# Substitutions in an antibody Fv against a Borreliaceae DUF5655 domain-containing protein

Target, a DUF5655 domain-containing protein from Borreliaceae: MINNIENKNKTKNLKKFEKLSFDMKTIYQDLESFIFTLKPNKIDKVETKLYTGFKVYNRCFADFIFMPKENKIHITVSVSLNQITLKEGFTRDIGNIGNHGNGNIQIFCTLDSKIQEIKNLIKISYDNKFQKYKKELS

Starting Fv, numbered sequentially along each chain: VH: QVQLKESGPGLVAPSQSLSITCTVSGLSIKTHLLNWVRQPPGKGLEWLGMILNPELIHYNSTLKSRLSISKDNSKSQIFLKMNSLQTIDDARYYCVRFADPQRPTSYWGQGTLVTVSA VL: QAVVTQESALTTSPGETVTLTCRSSTGAVTTLNEVNWVQEKPDHLFTGLIGATDKRVPGVPARFSGSLIGDKAALTITGAQTEDEAIYFCALNTPSGGVFGGGTKLTVL

Co-folded model of the target and the binder:
Amino acid sequence: MINNIENKNKTKNLKKFEKLSFDMKTIYQDLESFIFTLKPNKIDKVETKLYTGFKVYNRCFADFIFMPKENKIHITVSVSLNQITLKEGFTRDIGNIGNHGNGNIQIFCTLDSKIQEIKNLIKISYDNKFQKYKKELS
Amino acid sequence: QVQLKESGPGLVAPSQSLSITCTVSGLSIKTHLLNWVRQPPGKGLEWLGMILNPELIHYNSTLKSRLSISKDNSKSQIFLKMNSLQTIDDARYYCVRFADPQRPTSYWGQGTLVTVSA
Amino acid sequence: QAVVTQESALTTSPGETVTLTCRSSTGAVTTLNEVNWVQEKPDHLFTGLIGATDKRVPGVPARFSGSLIGDKAALTITGAQTEDEAIYFCALNTPSGGVFGGGTKLTVL
Repeated sequence: MINNIENKNKTKNLKKFEKLSFDMKTIYQDLESFIFTLKPNKIDKVETKLYTGFKVYNRCFADFIFMPKENKIHITVSVSLNQITLKEGFTRDIGNIGNHGNGNIQIFCTLDSKIQEIKNLIKISYDNKFQKYKKELS
Repeated sequence: QVQLKESGPGLVAPSQSLSITCTVSGLSIKTHLLNWVRQPPGKGLEWLGMILNPELIHYNSTLKSRLSISKDNSKSQIFLKMNSLQTIDDARYYCVRFADPQRPTSYWGQGTLVTVSA
Repeated sequence: QAVVTQESALTTSPGETVTLTCRSSTGAVTTLNEVNWVQEKPDHLFTGLIGATDKRVPGVPARFSGSLIGDKAALTITGAQTEDEAIYFCALNTPSGGVFGGGTKLTVL
């Protein structure tokens, strides 16, 4: 997926991705692959100057910001506070902080992170956005 | 002083399973993705798979049904298991760390020779 | 699955510049393939030369450089030396996993 973005206008965020360790790039690629298995699968990937985003029916449920200086990835998801127990150093409530207009929980993805925990949060965010879409249809 | 050291059985009967251990010193396998690679006699290199942690293991798609990769962080060891060996699996087997932008040094073990005798 | 193709053999002379190439069957080689170049000498002595397309591994002589040329990855040896006689492999990261080229035997006469 990302290795087919050889174009003239690579975003600043994609240039940061290229500077990550092979380990972190592999973690990201695994998370992206997981995202595209989510059902129902109307999922679009969006590349911006600031983040790589994923949308279900045009609603953003996960944003990725690559942090090569720390060799980390910051992920933003939309998860209600009653759906999560915040863990210092791993998840942070950013509901009052402006970002691309999406998400309230920031995940600090590192080489030590439990990937399945990140996948679970992304799945919850996906489900929340899909349910919101369905309610707005009715 | 990073060292990757493979140890394996040497000789394996056809249809049996291969188990190889890579013992790592001088770097943390908890935070360093490692690869398994093999070289059949007189031939080129073949990537077998890689592991960072139990949740992140990738396999060569043509061999996936016969391969299992695992690790023990406390022993600093990474394991390769391959089932249903045949003479085409004769090779020197290596554990390898490739260079990348954050960690620009590459490390290769000495390799361990595996022969599948008829 | 991608097939990665290298020249089977090349001959050069001391002091000459030689370029080895690495082509993918699935399309152009890009920085996302994170190309590594590896040297094999007798008795199964493998030394990493280049990572991430063009980043020389610390301790590798400056005469080795990596690049992308057109649709291929390239390893250039500027001022080849007799000890550079070896087999050279490229390795690509692809969606289906790691893939090695077939290797180039470089002879320095």

All structures and binding effects described here were computed, and none was measured.

## Light-chain S96R

In this model, light-chain S96R appeared to leave the Fv better at binding the target. The serine, in CDR-L3, had no consistent partner, whereas the longer arginine lay against target Q29. Neighbouring light-chain P95 also gained contact with target K25 and Q29, although heavy-chain L33 lost its packing against target D23. The benefit probably came from engaging more of CDR-L3, since no new salt bridge appeared. This design became the incumbent.

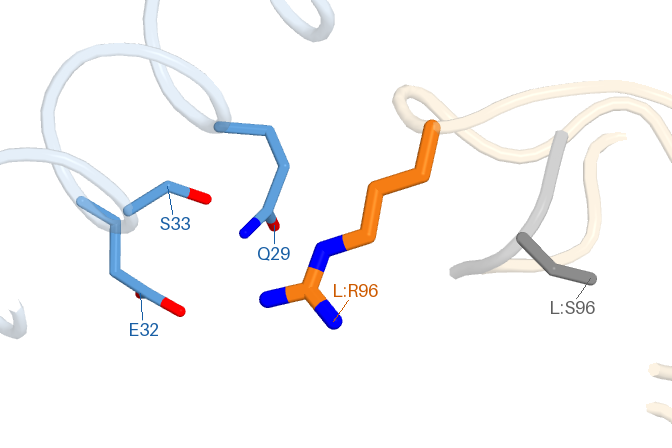
Light-chain S96R near target Q29, E32 and S33, with the old binder overlaid on the new pose, the old side chain gray, the new one orange and target residues blue. Only one of the repeated predictions is pictured each time, with dashes for its possible hydrogen bonds; the text follows the consensus of the predictions, so the two can differ.

## Heavy-chain L33P

The predicted effect of heavy-chain L33P on binding was strongly negative. The CDR-H1 leucine had rested against target F22 and T26 and made a backbone hydrogen bond to target D23. Proline lacks an amide hydrogen and constrains the backbone, so it may have disrupted this arrangement. The variant could not be placed reliably on the target, and the incumbent was kept.

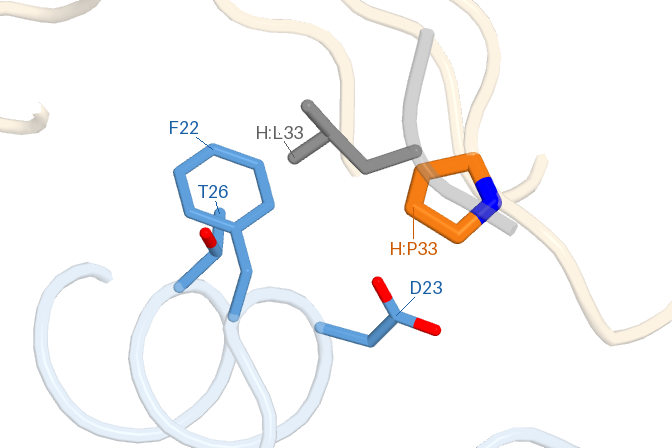
Heavy-chain L33P with target F22, D23 and T26.

## Heavy-chain M50L/R97P

Modelled binding with heavy-chain M50L/R97P worsened sharply. Leucine in CDR-H2 preserved the methionine's contact with target F22, but proline in CDR-H3 lost the arginine's salt bridge to target D23. Several other contacts disappeared, including that of light-chain R96 with target Q29. Proline may have distorted the base of the loop, although neither substitution was tested alone. Both were discarded.

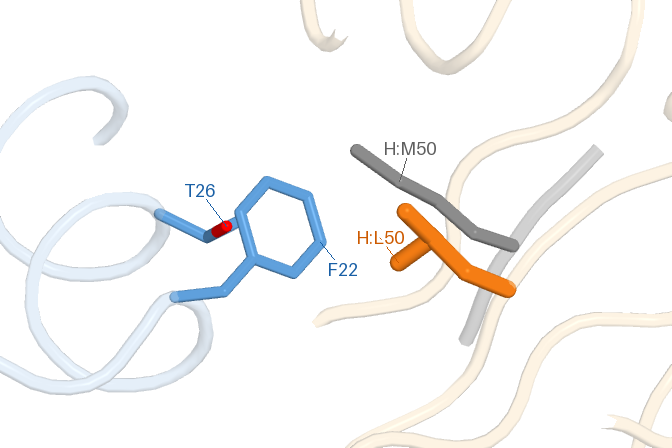
Heavy-chain M50L with target F22 and T26.

## Heavy-chain T31Y/light-chain L32D

Introducing heavy-chain T31Y/light-chain L32D produced a large decline in predicted binding. The CDR-H1 tyrosine kept the threonine's contact with target L111 and added a hydrogen bond to target D112. In CDR-L1, aspartate gave up the leucine's packing against target F17 and E18 for a salt bridge to target K10, while sitting near the negatively charged E18. Light-chain P95 also lost its target contacts. Lost packing and repulsion may have outweighed the new polar bonds, but the two substitutions could not be judged separately. Neither was kept.

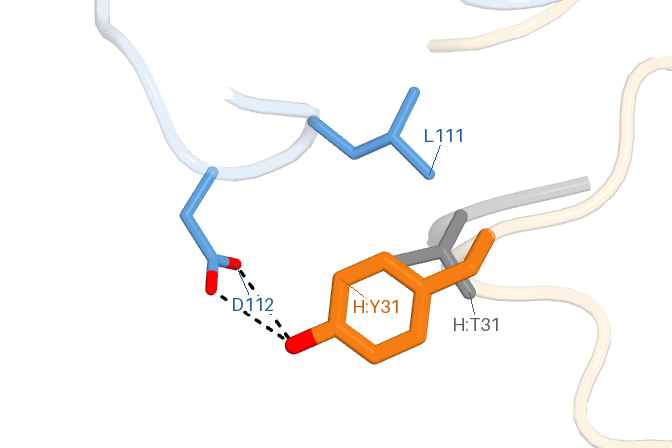
Heavy-chain T31Y with target L111 and D112.

## Light-chain N93R

For light-chain N93R, computed binding stayed about the same. Both asparagine and arginine at this CDR-L3 position lay against target F22, and the added charge found no salt-bridge partner. Light-chain T31 lost its hydrogen bond to target K10 at no evident cost. The incumbent remained.

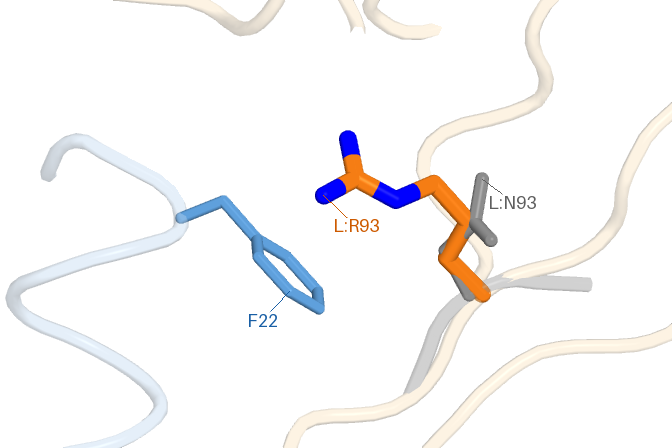
Light-chain N93R with target F22.

## Heavy-chain H32K/P101V

In the model, heavy-chain H32K/P101V appeared to make the Fv a better binder. Lysine in CDR-H1 only grazed target D23, as histidine had, and valine in CDR-H3 kept the proline's contact with target K19. The contacts changed elsewhere in the heavy chain: Q102 gained a hydrogen bond to target N71 and L33 regained packing against target D23, while M50 lost contact with target F22 and R103 lost its salt bridge to target D23.

Removing proline may have let CDR-H3 settle more favorably, and lysine may have suited the nearby acidic residue, but neither contribution was isolated. This design, which retained light-chain S96R, became the incumbent.

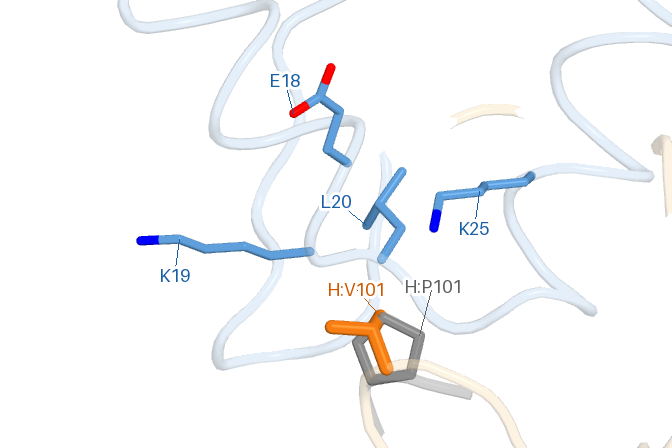
Heavy-chain P101V with target E18, K19, L20 and K25.

## Light-chain T31N/T94L

The computed effect of light-chain T31N/T94L on binding was neutral. Asparagine in CDR-L1 lost the threonine's hydrogen bonds to target K10 and E18, while position 94 in CDR-L3 still only brushed target F22. The lost bonds may have been worth little, as is common where water competes for charged side chains. The pair was not carried forward.

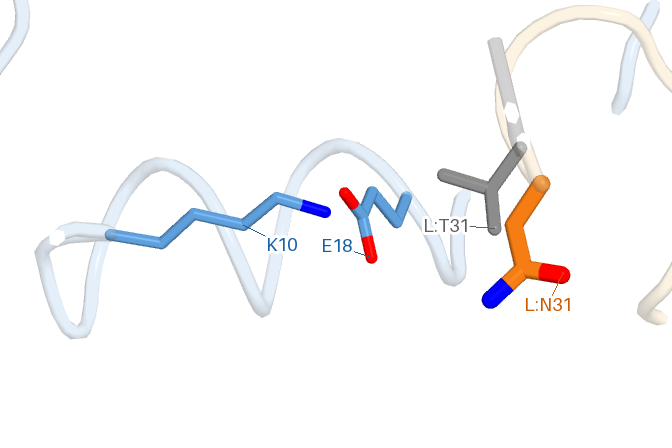
Light-chain T31N with target K10 and E18.

## Light-chain T31S

Predicted binding with light-chain T31S held. Serine retained a hydroxyl group, yet the hydrogen bonds to target K10 and E18 gave way to glancing contact with those residues and target E6. This single substitution suggested more directly that the bonds were dispensable. The incumbent was unchanged.

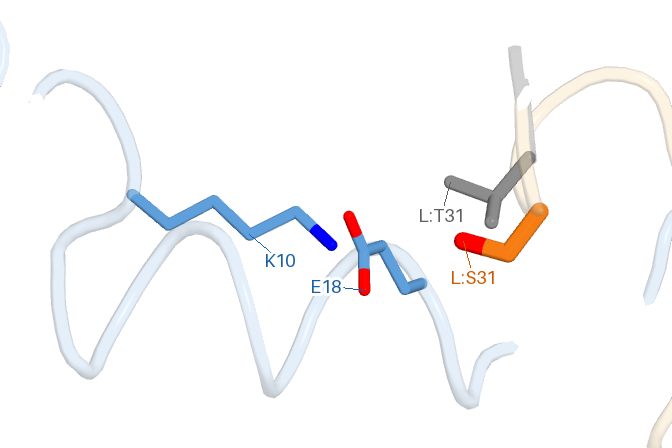
Light-chain T31S with target K10 and E18.

## Light-chain N93R in the heavy-chain H32K/P101V background

Introducing light-chain N93R into the newer incumbent gave no clear shift in predicted binding. Arginine again took over the asparagine's contact with target F22 without adding a partner, and light-chain E34 stopped packing against target K25. The substitution was again left out.

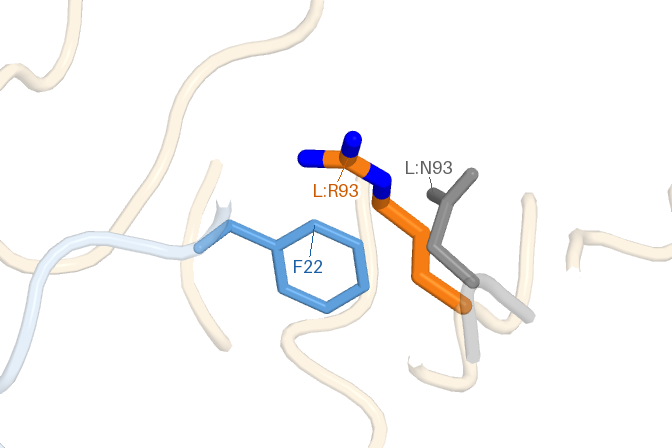
Light-chain N93R beside target F22.

## Heavy-chain L52P

With heavy-chain L52P, modelled binding went down. The CDR-H2 leucine had lain against target D23 and I27, whereas proline met D23 and T26. In CDR-H1, heavy-chain L33 lost its backbone hydrogen bond to target D23 and its contact with target T26, and heavy-chain T31 parted from target L111. Proline therefore seemed to disturb the neighbouring loop, and gains such as a salt bridge from heavy-chain K30 to target D112 did not compensate. Leucine was retained.

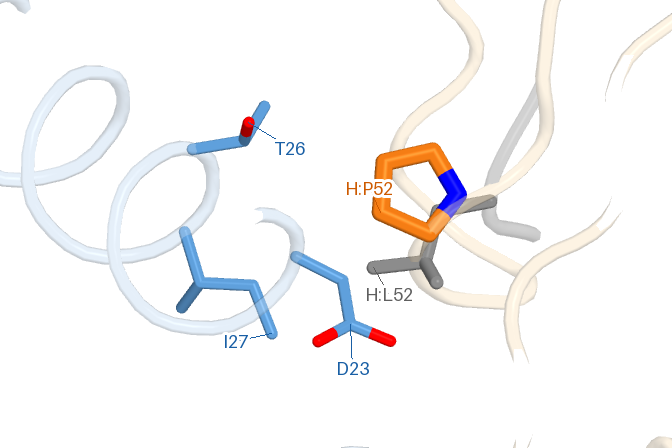
Heavy-chain L52P with target D23, T26 and I27.

## Heavy-chain N53M

In this model, heavy-chain N53M left the Fv no better or worse at binding. The CDR-H2 asparagine had scarcely reached target I115, while methionine packed against both I27 and I115. However, heavy-chain E55 lost its packing against target I115 and its hydrogen bond to that residue's backbone. The hydrophobic gain may thus have been offset, and the incumbent stood.

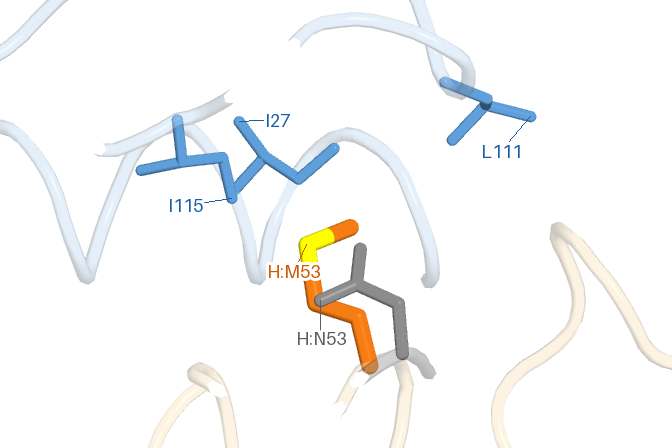
Heavy-chain N53M with target I27, L111 and I115.

## Light-chain L32R

The predicted effect of light-chain L32R on binding was neutral. Arginine lost the leucine's contact with target F17 and placed a positive charge near target K10. Both changes looked unfavorable, so the contacts did not explain the tolerance. The substitution was not adopted.

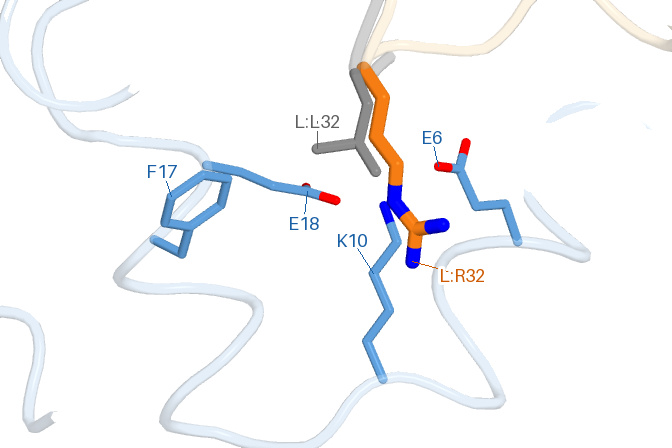
Light-chain L32R with target E6, K10, F17 and E18.

## Heavy-chain R97L/light-chain P95F

Computed binding with heavy-chain R97L/light-chain P95F held steady. Leucine gave up the arginine's salt bridge to target D23. In CDR-L3, where proline had met only target Q29, phenylalanine also reached F17, F22 and K25. Either the broader packing balanced the loss or the salt bridge mattered little. The result also suggested that losing this bridge need not explain the whole decline with heavy-chain M50L/R97P. The incumbent was kept.

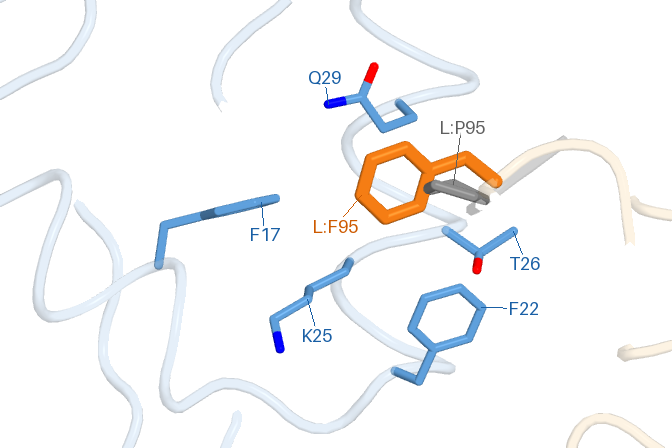
Light-chain P95F with target F17, F22, K25, T26 and Q29.

## Light-chain T31Q

Introducing light-chain T31Q brought no real shift in expected binding. Glutamine made no lasting contact in place of the hydrogen bonds to target K10 and E18. As with asparagine and serine, this pointed to a minor role for the position, and threonine stayed.

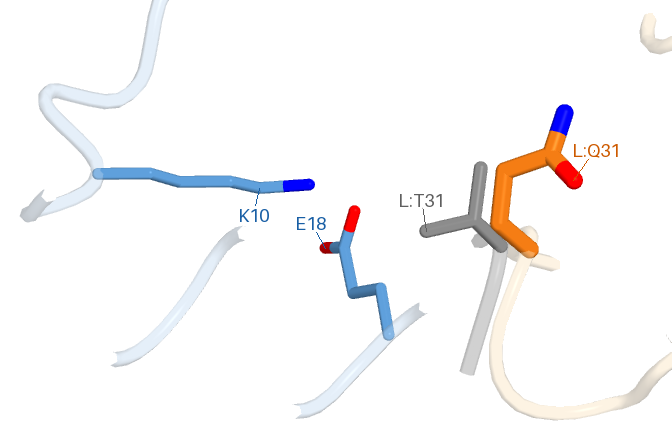
Light-chain T31Q with target K10 and E18.

## Heavy-chain L52I/L56G

For heavy-chain L52I/L56G, predicted binding fell steeply. Isoleucine at 52 preserved the contacts with target D23 and I27. Leucine at 56, also in CDR-H2, had spanned target T26, I27, D30 and I115, whereas glycine only skimmed D30. Heavy-chain L33 and E55 also lost contacts, although heavy-chain H58 gained a hydrogen bond to target D30. Removing the side chain at 56 was the likelier cause, but it was not tested alone. The pair was rejected.

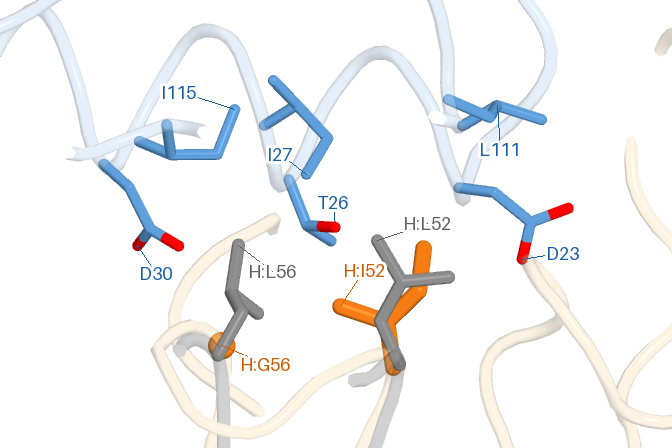
Heavy-chain L52I/L56G with target D23, T26, I27, D30, L111 and I115.

## Heavy-chain Q102R

In the model, heavy-chain Q102R appeared neither to help nor to harm binding. Like glutamine, the CDR-H3 arginine hydrogen-bonded to the backbone of target K19 and P68 and lay against L20 and S21. Its contact with target N71 changed from a hydrogen bond to packing. Both side chains can donate hydrogen bonds to backbone carbonyls, which probably explained the tolerance. Glutamine was retained.

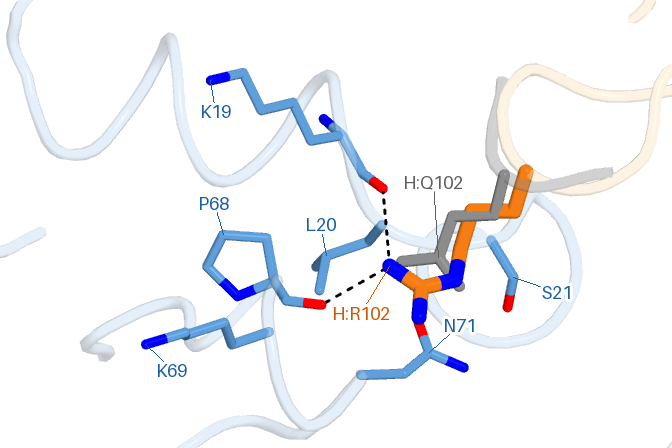
Heavy-chain Q102R with target K19, L20, S21, P68, K69 and N71.

## Heavy-chain L52F/light-chain P95L

The modelled effect of heavy-chain L52F/light-chain P95L on binding was neutral. Phenylalanine kept the contacts with target D23 and I27 and added L111. The new leucine kept the proline's contact with target Q29 and added F22 and K25, while light-chain E34 lost contact with target F22. The contacts did not clearly explain why wider packing brought no gain, and the incumbent remained.

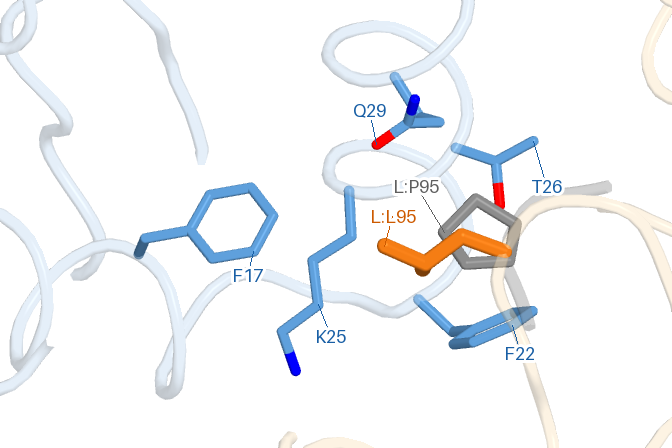
Light-chain P95L with target F17, F22, K25, T26 and Q29.

## Light-chain S96R with heavy-chain H32K/P101V

The best design overall carried light-chain S96R and heavy-chain H32K/P101V. It was predicted to bind far better than the starting Fv, and its interface was modelled with confidence.

Final Fv: VH: QVQLKESGPGLVAPSQSLSITCTVSGLSIKTKLLNWVRQPPGKGLEWLGMILNPELIHYNSTLKSRLSISKDNSKSQIFLKMNSLQTIDDARYYCVRFADVQRPTSYWGQGTLVTVSA VL: QAVVTQESALTTSPGETVTLTCRSSTGAVTTLNEVNWVQEKPDHLFTGLIGATDKRVPGVPARFSGSLIGDKAALTITGAQTEDEAIYFCALNTPRGGVFGGGTKLTVL

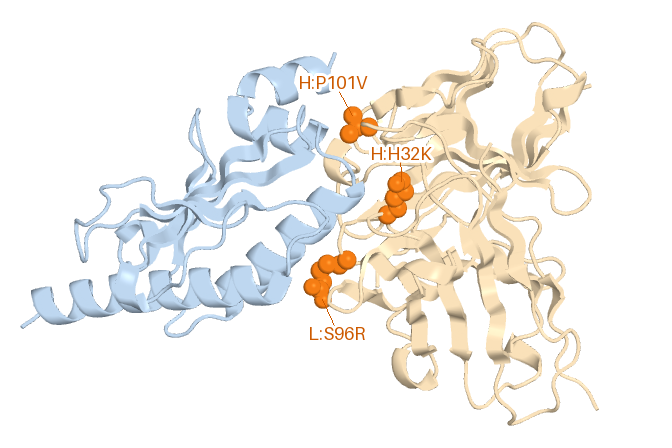
The whole final complex, with the target pale blue, the binder pale orange and the side chains changed by light-chain S96R and heavy-chain H32K/P101V as orange spheres.

## What the predictions favored

The predictions favored hydrophobic side chains at heavy-chain 33, 52 and 56, covering target F22, T26, I27 and I115, with the backbone at 33 free to hydrogen-bond to target D23. Polar contacts surrounded this patch: heavy-chain E55 and D100 bonded to the target backbone, light-chain E34 paired with target K25, and heavy-chain 102 accepted either glutamine or arginine as a hydrogen-bond donor.

Lysine at heavy-chain 32 and valine at 101 were favored as a pair. Arginine was favored at light-chain 96, although its contact with target Q29 was not evident in the final complex. Light-chain 31 and 93 tolerated the polar replacements tried, and extra hydrophobic contact did not reliably help.

The predictions argued against proline at heavy-chain 33 or 52. On the weaker evidence of paired substitutions, they also argued against proline at heavy-chain 97, glycine at heavy-chain 56, and tyrosine at heavy-chain 31 combined with aspartate at light-chain 32.